# Nanobody mutations against bacterial thioredoxin

A tryptophan, the bulkiest of the amino acids, sits just ahead of the two catalytic cysteines of bacterial thioredoxin, a small protein that reduces disulfide bonds. This thioredoxin is the target, and the binder is a 114-residue nanobody (VHH). All structures and outcomes here come from computer prediction, and real binding may differ.

Target sequence: MSANVTDVTDATFDTQVLKSDVPVLVDFWAEWCGPCKALAPHVHAVADEHAGKLKVVKLDIQTNQRSAMGNRVSSIPTLIVFKGGREVARQTGAAGGLQAIRRLVSSHV

Starting nanobody: QVQLVETGGGLVQPGGSLRLSCTASGFTSQNLFLTWYRQAPGKQRELVAVIMILDGSENYTDSVRGRFTISRDNTKNMVYLQMNSLKPEDTAVYYCNVGGYKSWGQGTQVTVSS

Structure prediction before any mutation:
């Protein structure tokens, strides 16, 4: 339900994620991934909680494999926080729900 | 480059089982996942099951969850789909593929009918 989560692609990853002026949380997902879909409401909640301070985007690995491979994503869901063009935190899997994502981003916003 | 050969289809009664096999060679660690798709007559090809190459995690479309199991044998470049509790709506040509690869094999026909 949040307008604060947008899509990125292999073509836009550099400009929208790596060159962002604010930290970026990237949600690596796919339509067939049940745990990814279960995690999505929590990702949106975190986006709303940090609006203006954290950019939250999602990347569909089915059609954007180069960004997934380039960031060494070996499973989904995978959440990665980028700051200053660099990965600063990562979570693989959906364990811990909303609170885990809050912890993942808290020291970087 | 990628070679895809599907086998193991056939005619089976409702409630029955089949095991599909796929020789999926020519892919590397640069490919993220292996898949089974199916296409019923007059319908678009749909995803059935996925296995991630590096950690082995599995995902399924809702209509087959709990009935189908995807697996692989790295030593033989084989991907399998174990299909249990088959229903008439599972009737389709089944295809295997690798993530992002746009060419398809011939597929293998599964027909579930009494």

Residues are numbered sequentially along each chain, without an antibody numbering scheme. Each mutant is built on the best design so far and compared with it. The first to hold that place is the starting nanobody, which the prediction cannot position reliably on the target.

## 1. D to R at position 55

Changing D to R at position 55, in CDR2, is disfavored by the calculation. A short acidic side chain becomes a long basic one, but neither version settles on the target, so no contact explains the difference. The binder keeps D55.

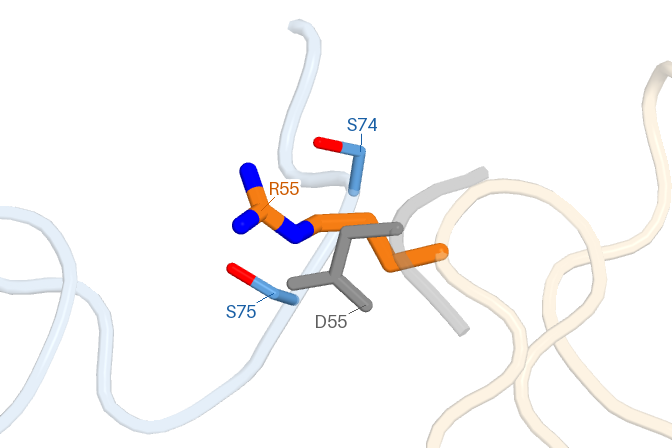
D to R at position 55 near target S74 and S75, with the old side chain in gray, the new one in orange and target residues in blue. In every panel, a dashed line is a polar contact in that particular model; some don't hold up in repeat predictions, and the text doesn't count them.

## 2. L to Y at position 54

The calculation disfavors L to Y at position 54, also in CDR2. Tyrosine brings a large ring and a hydroxyl, yet the binder's placement remains uncertain and offers no structural explanation. L54 stays.

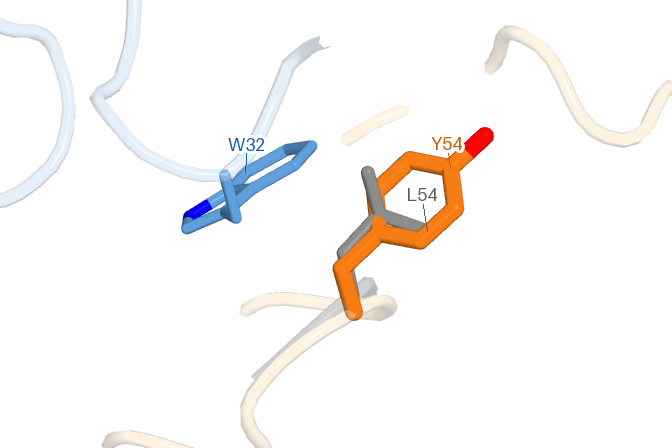
L to Y at position 54 near target W32, with the old binder overlaid on the new pose.

## 3. Q to G at position 30 and G to D at position 100

Together, Q to G at position 30 in CDR1 and G to D at position 100 in CDR3 are favored. The binder now has a credible pose, in which its G30 grazes target M69 and its D100 finds no consistent partner.

Such sparse contacts do not explain the gain. Adding a glycine to one loop and removing one from another may change the shapes they adopt, but neither mutation can be credited alone. Both carry forward.

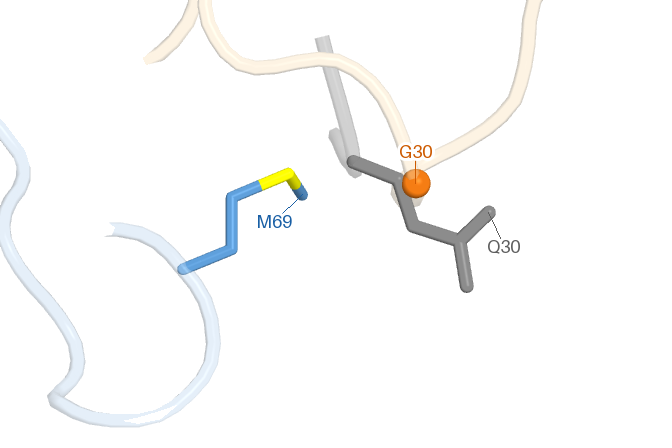
Q to G at position 30, shown with target M69.

## 4. N to L at position 31 and L to R at position 32

This CDR1 mutant, with N to L at position 31 and L to R at position 32, is strongly disfavored. Beforehand, binder N31 only brushes target Q65 and M69, whereas binder L32 rests against I61, Q65 and M69 and hydrogen bonds to Q65 through its backbone. Afterward the pose is unreliable.

A charged arginine seems a poor match for that largely nonpolar patch, though the two mutations cannot be separated here. Both are dropped.

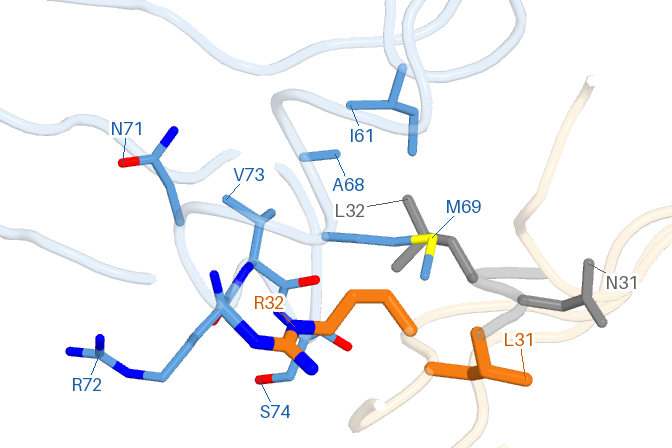
N to L at position 31 and L to R at position 32, with target residues including I61, A68, M69 and V73.

## 5. L to T at position 54

L to T at position 54 is disfavored by the calculation. In the best design so far, binder L54 lies against target S74, in a loop. With threonine the prediction no longer settles on a placement, perhaps because this shorter, more polar side chain covers the serine less well. Leucine is retained.

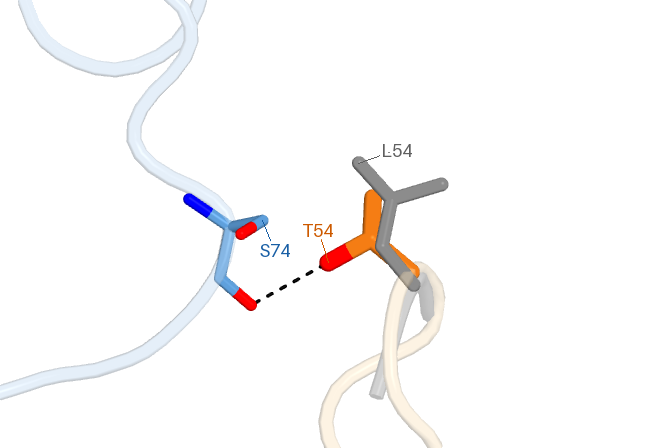
L to T at position 54, beside target S74.

## 6. L to D at position 32

The calculation strongly disfavors L to D at position 32. The leucine's contacts with target I61, Q65 and M69 give way to an uncertain pose. Burying a carboxylate against isoleucine and methionine would strip away its water with little in return. This single mutation also makes arginine the likelier culprit in mutant 4. The binder keeps L32.

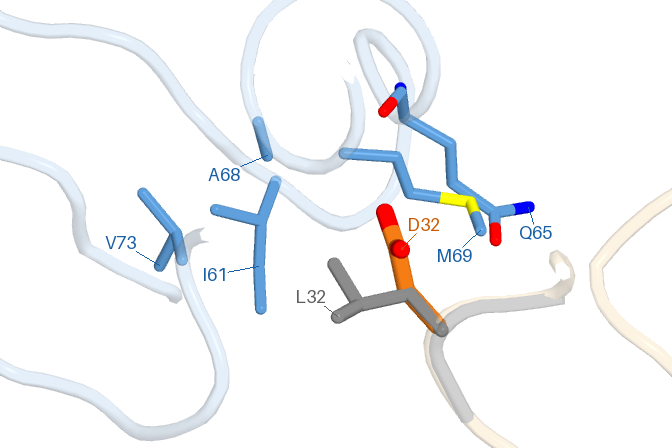
L to D at position 32 near target I61, Q65, A68, M69 and V73, with the mutant overlaid on the earlier pose.

## 7. G to N at position 99

G to N at position 99, in CDR3, is favored. Glycine has only glancing contact with Q65, on a target helix. Asparagine rests against Q65 and hydrogen bonds to it through both backbone and side chain, a natural pairing since amides can both donate and accept.

The wider interface shifts too. Binder D55 gains contact and a hydrogen bond with target S75, and binder D100 bonds to target Q62. Meanwhile the backbones of binder L32 and V98 lose their bonds to Q65, and binder N59 loses its bond to the backbone of target W32. The benefit may come from this whole rearrangement. N99 joins the best design so far.

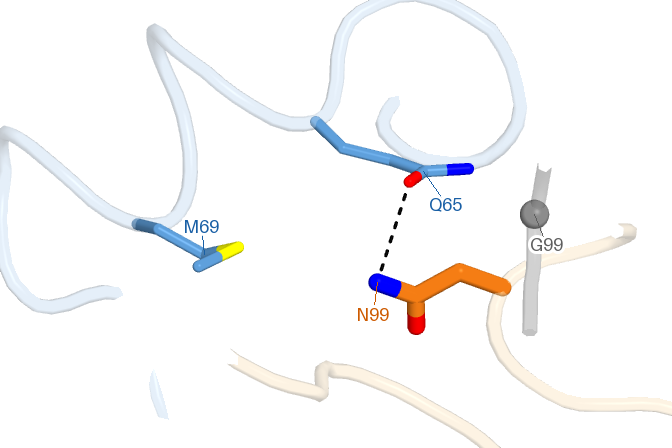
G to N at position 99, with target Q65 and M69.

## 8. L to V at position 54

The calculation disfavors L to V at position 54. Both side chains touch target S74, so no lost partner accounts for it. Valine is shorter than leucine and, like threonine, branches next to the backbone, which suggests that shape matters here beyond being nonpolar. L54 remains.

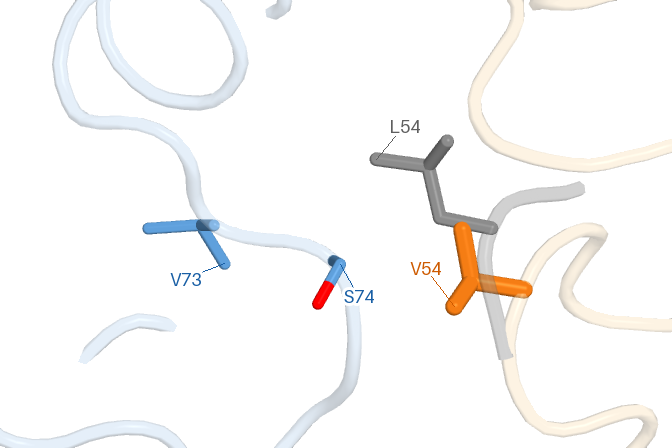
L to V at position 54, next to target V73 and S74.

## 9. D to Y at position 55 and D to E at position 100

Pairing D to Y at position 55 with D to E at position 100 is heavily disfavored. The binder's aspartates hydrogen bond to the target, D55 to S75 and D100 to Q62, and the mutant has no dependable pose. Tyrosine trades a compact acceptor for a bulky ring, while glutamate keeps the charge but extends it by one carbon. Either could upset the geometry, and neither is kept.

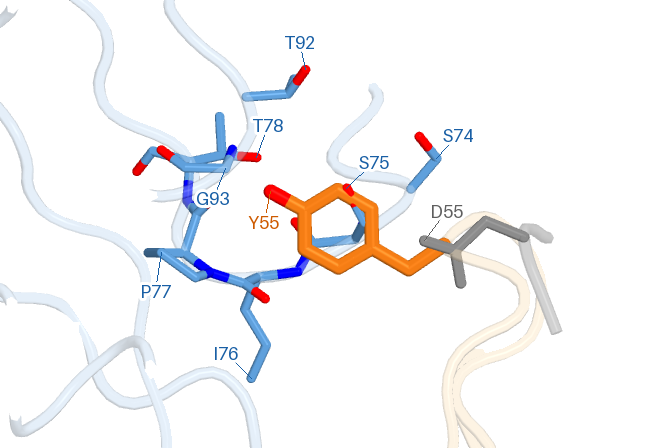
D to Y at position 55 near target S74, S75 and I76, with the mutant overlaid on the earlier pose.

## 10. N to F at position 59

N to F at position 59, in CDR2, is favored by the calculation. The asparagine contacts target W32, the active-site tryptophan. Phenylalanine keeps that contact and also reaches the neighboring target C33. A flat, nonpolar ring plausibly covers the indole and cysteine better than a small amide does. F59 carries forward.

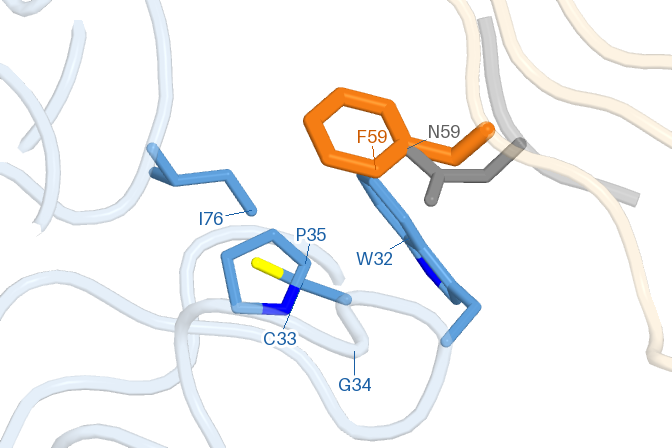
N to F at position 59, with target W32, C33, P35 and I76.

## 11. L to H at position 54

The calculation is essentially indifferent to L to H at position 54. Histidine stays against target S74 and adds a hydrogen bond to it, but binder L32 loses touch with target M69, and binder D55 no longer fits closely against S75. These changes may cancel.

Histidine resembles leucine in reach more than threonine, valine or tyrosine does, which could explain why it is tolerated. With no gain, L54 stays.

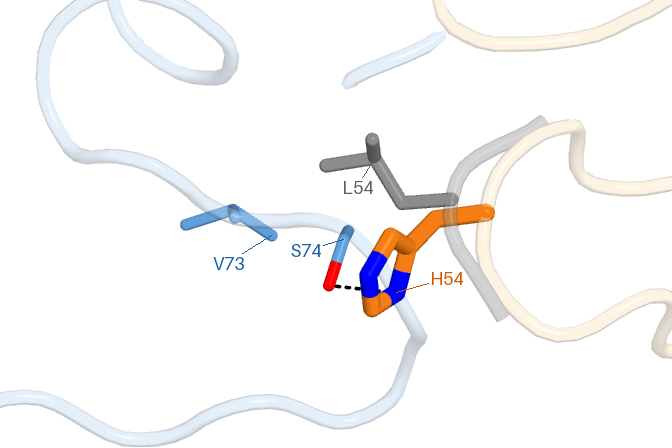
L to H at position 54, next to target V73 and S74.

## 12. V to S at position 50

V to S at position 50, in CDR2, is strongly disfavored. Binder V50 presses against target W32, and with serine the pose becomes unreliable. Swapping a nonpolar side chain for a smaller, polar one probably leaves the tryptophan poorly covered. V50 is retained.

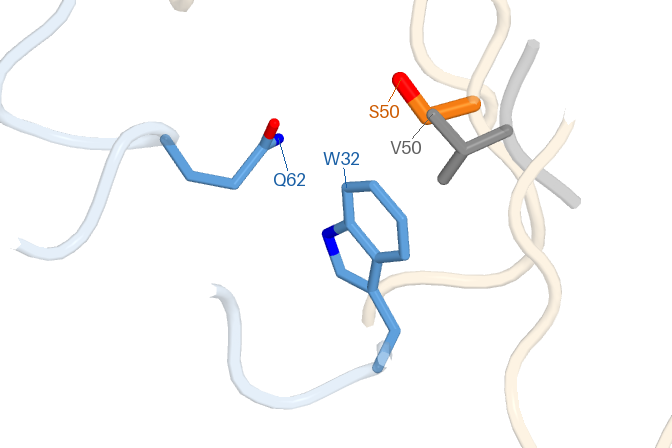
V to S at position 50, with target W32 and Q62.

## 13. N to I at position 31 and F to N at position 59

The calculation strongly disfavors N to I at position 31 combined with F to N at position 59. Binder residue 31 just skims target M69 in either form. N59 still touches target W32 and hydrogen bonds to its backbone, but the contact with target C33 is gone.

Undoing mutant 10 presumably accounts for some of the drop, and isoleucine may add to it. The regained hydrogen bond does not rescue the pair, and both mutations are discarded.

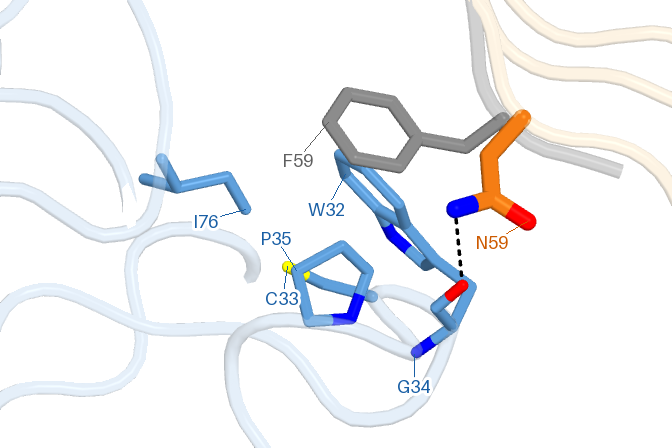
F to N at position 59, with target W32, C33, P35 and I76.

## 14. S to F at position 29

S to F at position 29, in CDR1, makes little difference to the calculation. Neither side chain makes lasting contact with the target, so the added ring appears to have nothing to cover. The binder keeps S29.

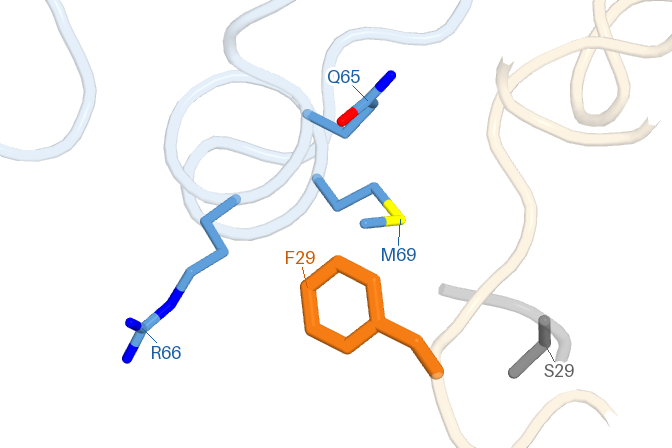
S to F at position 29 near target Q65, R66 and M69, with the old binder overlaid on the new pose.

## 15. N to M at position 99

N to M at position 99 is disfavored. Methionine still leans on target Q65, but the backbone hydrogen bond made by N99 disappears, as does the bond from binder D100 to target Q62. Binder F33 picks up contact with target I61, evidently too little to compensate. A compact amide seems to hold CDR3 against these glutamines better than a long nonpolar chain, and N99 stays.

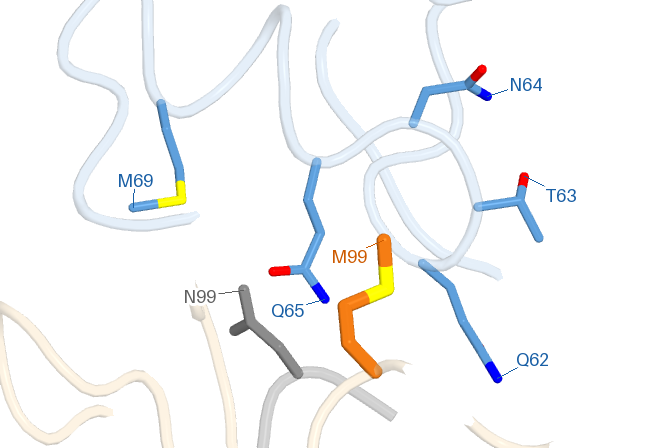
N to M at position 99, with target residues including Q62, Q65 and M69.

## 16. F to M at position 59

The calculation heavily disfavors F to M at position 59. Methionine touches target W32 and C33 just as phenylalanine does, so the partners alone do not explain it. Given the asparagine results, the likely reading is that a broad, rigid ring fits here better than either a small amide or a flexible chain. F59 remains.

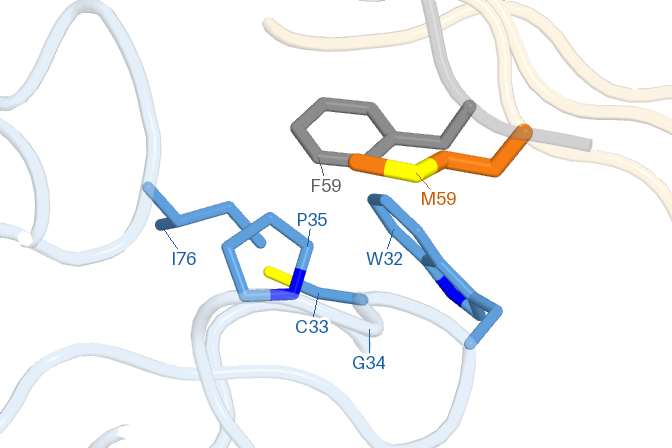
F to M at position 59, with target W32, C33, P35 and I76.

## 17. I to V at position 53

I to V at position 53, in CDR2, is favored by the calculation. Neither residue contacts the target consistently, so any effect is probably indirect. Removing one carbon might adjust the loop that presents binder M52, L54 and D55. V53 enters the best design so far.

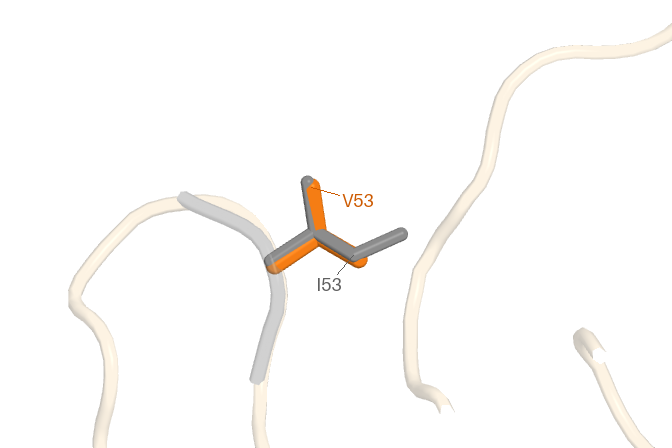
I to V at position 53, with no target residue close enough to be drawn.

## 18. L to W at position 32

L to W at binder position 32 is strongly disfavored. The leucine sits against target I61, Q65, A68 and M69. Tryptophan keeps those partners, reaches target V73 and hydrogen bonds to its backbone. Elsewhere, however, binder M52 loses target S75 and binder F59 loses target I76.

The larger ring may prop the binder away from the target loop, so that a local gain costs fit across the interface. L32 stays.

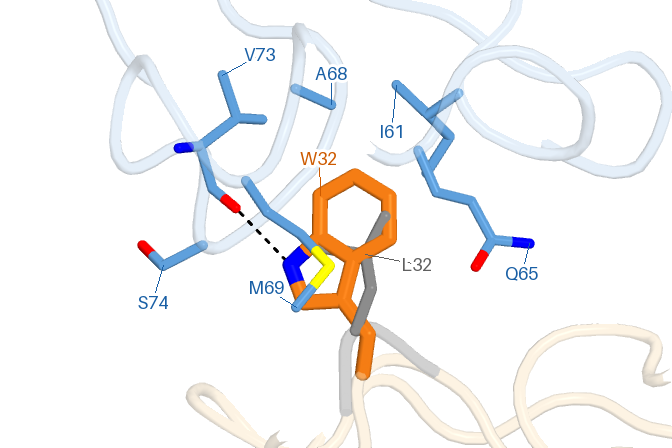
L to W at binder position 32, with target I61, Q65, A68, M69, V73 and S74.

## The final design

The overall best is mutant 17. It carries Q to G at position 30, I to V at position 53, N to F at position 59, G to N at position 99 and G to D at position 100. The calculation favors it far above the starting nanobody and predicts its interface with confidence.

Final nanobody: QVQLVETGGGLVQPGGSLRLSCTASGFTSGNLFLTWYRQAPGKQRELVAVIMVLDGSEFYTDSVRGRFTISRDNTKNMVYLQMNSLKPEDTAVYYCNVNDYKSWGQGTQVTVSS

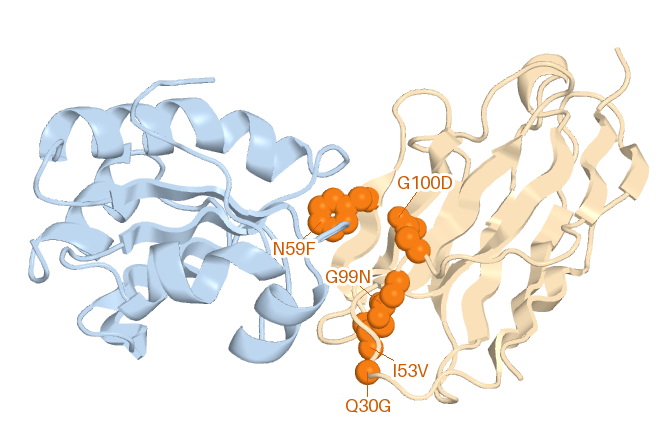
The whole final complex, with the target in pale blue, the binder in pale orange and side chains that differ from the start as orange spheres.

## What this target wants from a binder

The predictions favor a nonpolar cover for target W32, supplied by binder V50, F59 and framework L47. An aromatic ring does best at position 59, where it also reaches target C33 and I76. Serine at 50 and asparagine or methionine at 59 are disfavored.

For the patch formed by target I61, Q65, A68 and M69, they favor a medium-sized nonpolar residue at binder position 32. Leucine fits, while charge and extra bulk are best avoided.

The target's glutamines appear to suit hydrogen-bonding partners. Binder N99 meets Q65 and does better than glycine or methionine. Binder D100 and framework Y37 bond to Q62, with binder F33 resting alongside.

Along the target's serine loop, binder M52 touches S75 as well as nearby I61, D55 bonds to S75, and L54 covers S74. Position 54 tolerates histidine, but the shorter valine and threonine are disfavored. The two aspartates are worth keeping, although their separate contributions remain unresolved.

Finally, the predictions can favor a change away from the interface, as with V53, and they do not reliably reward an added hydrogen bond or contact when others are lost along the way.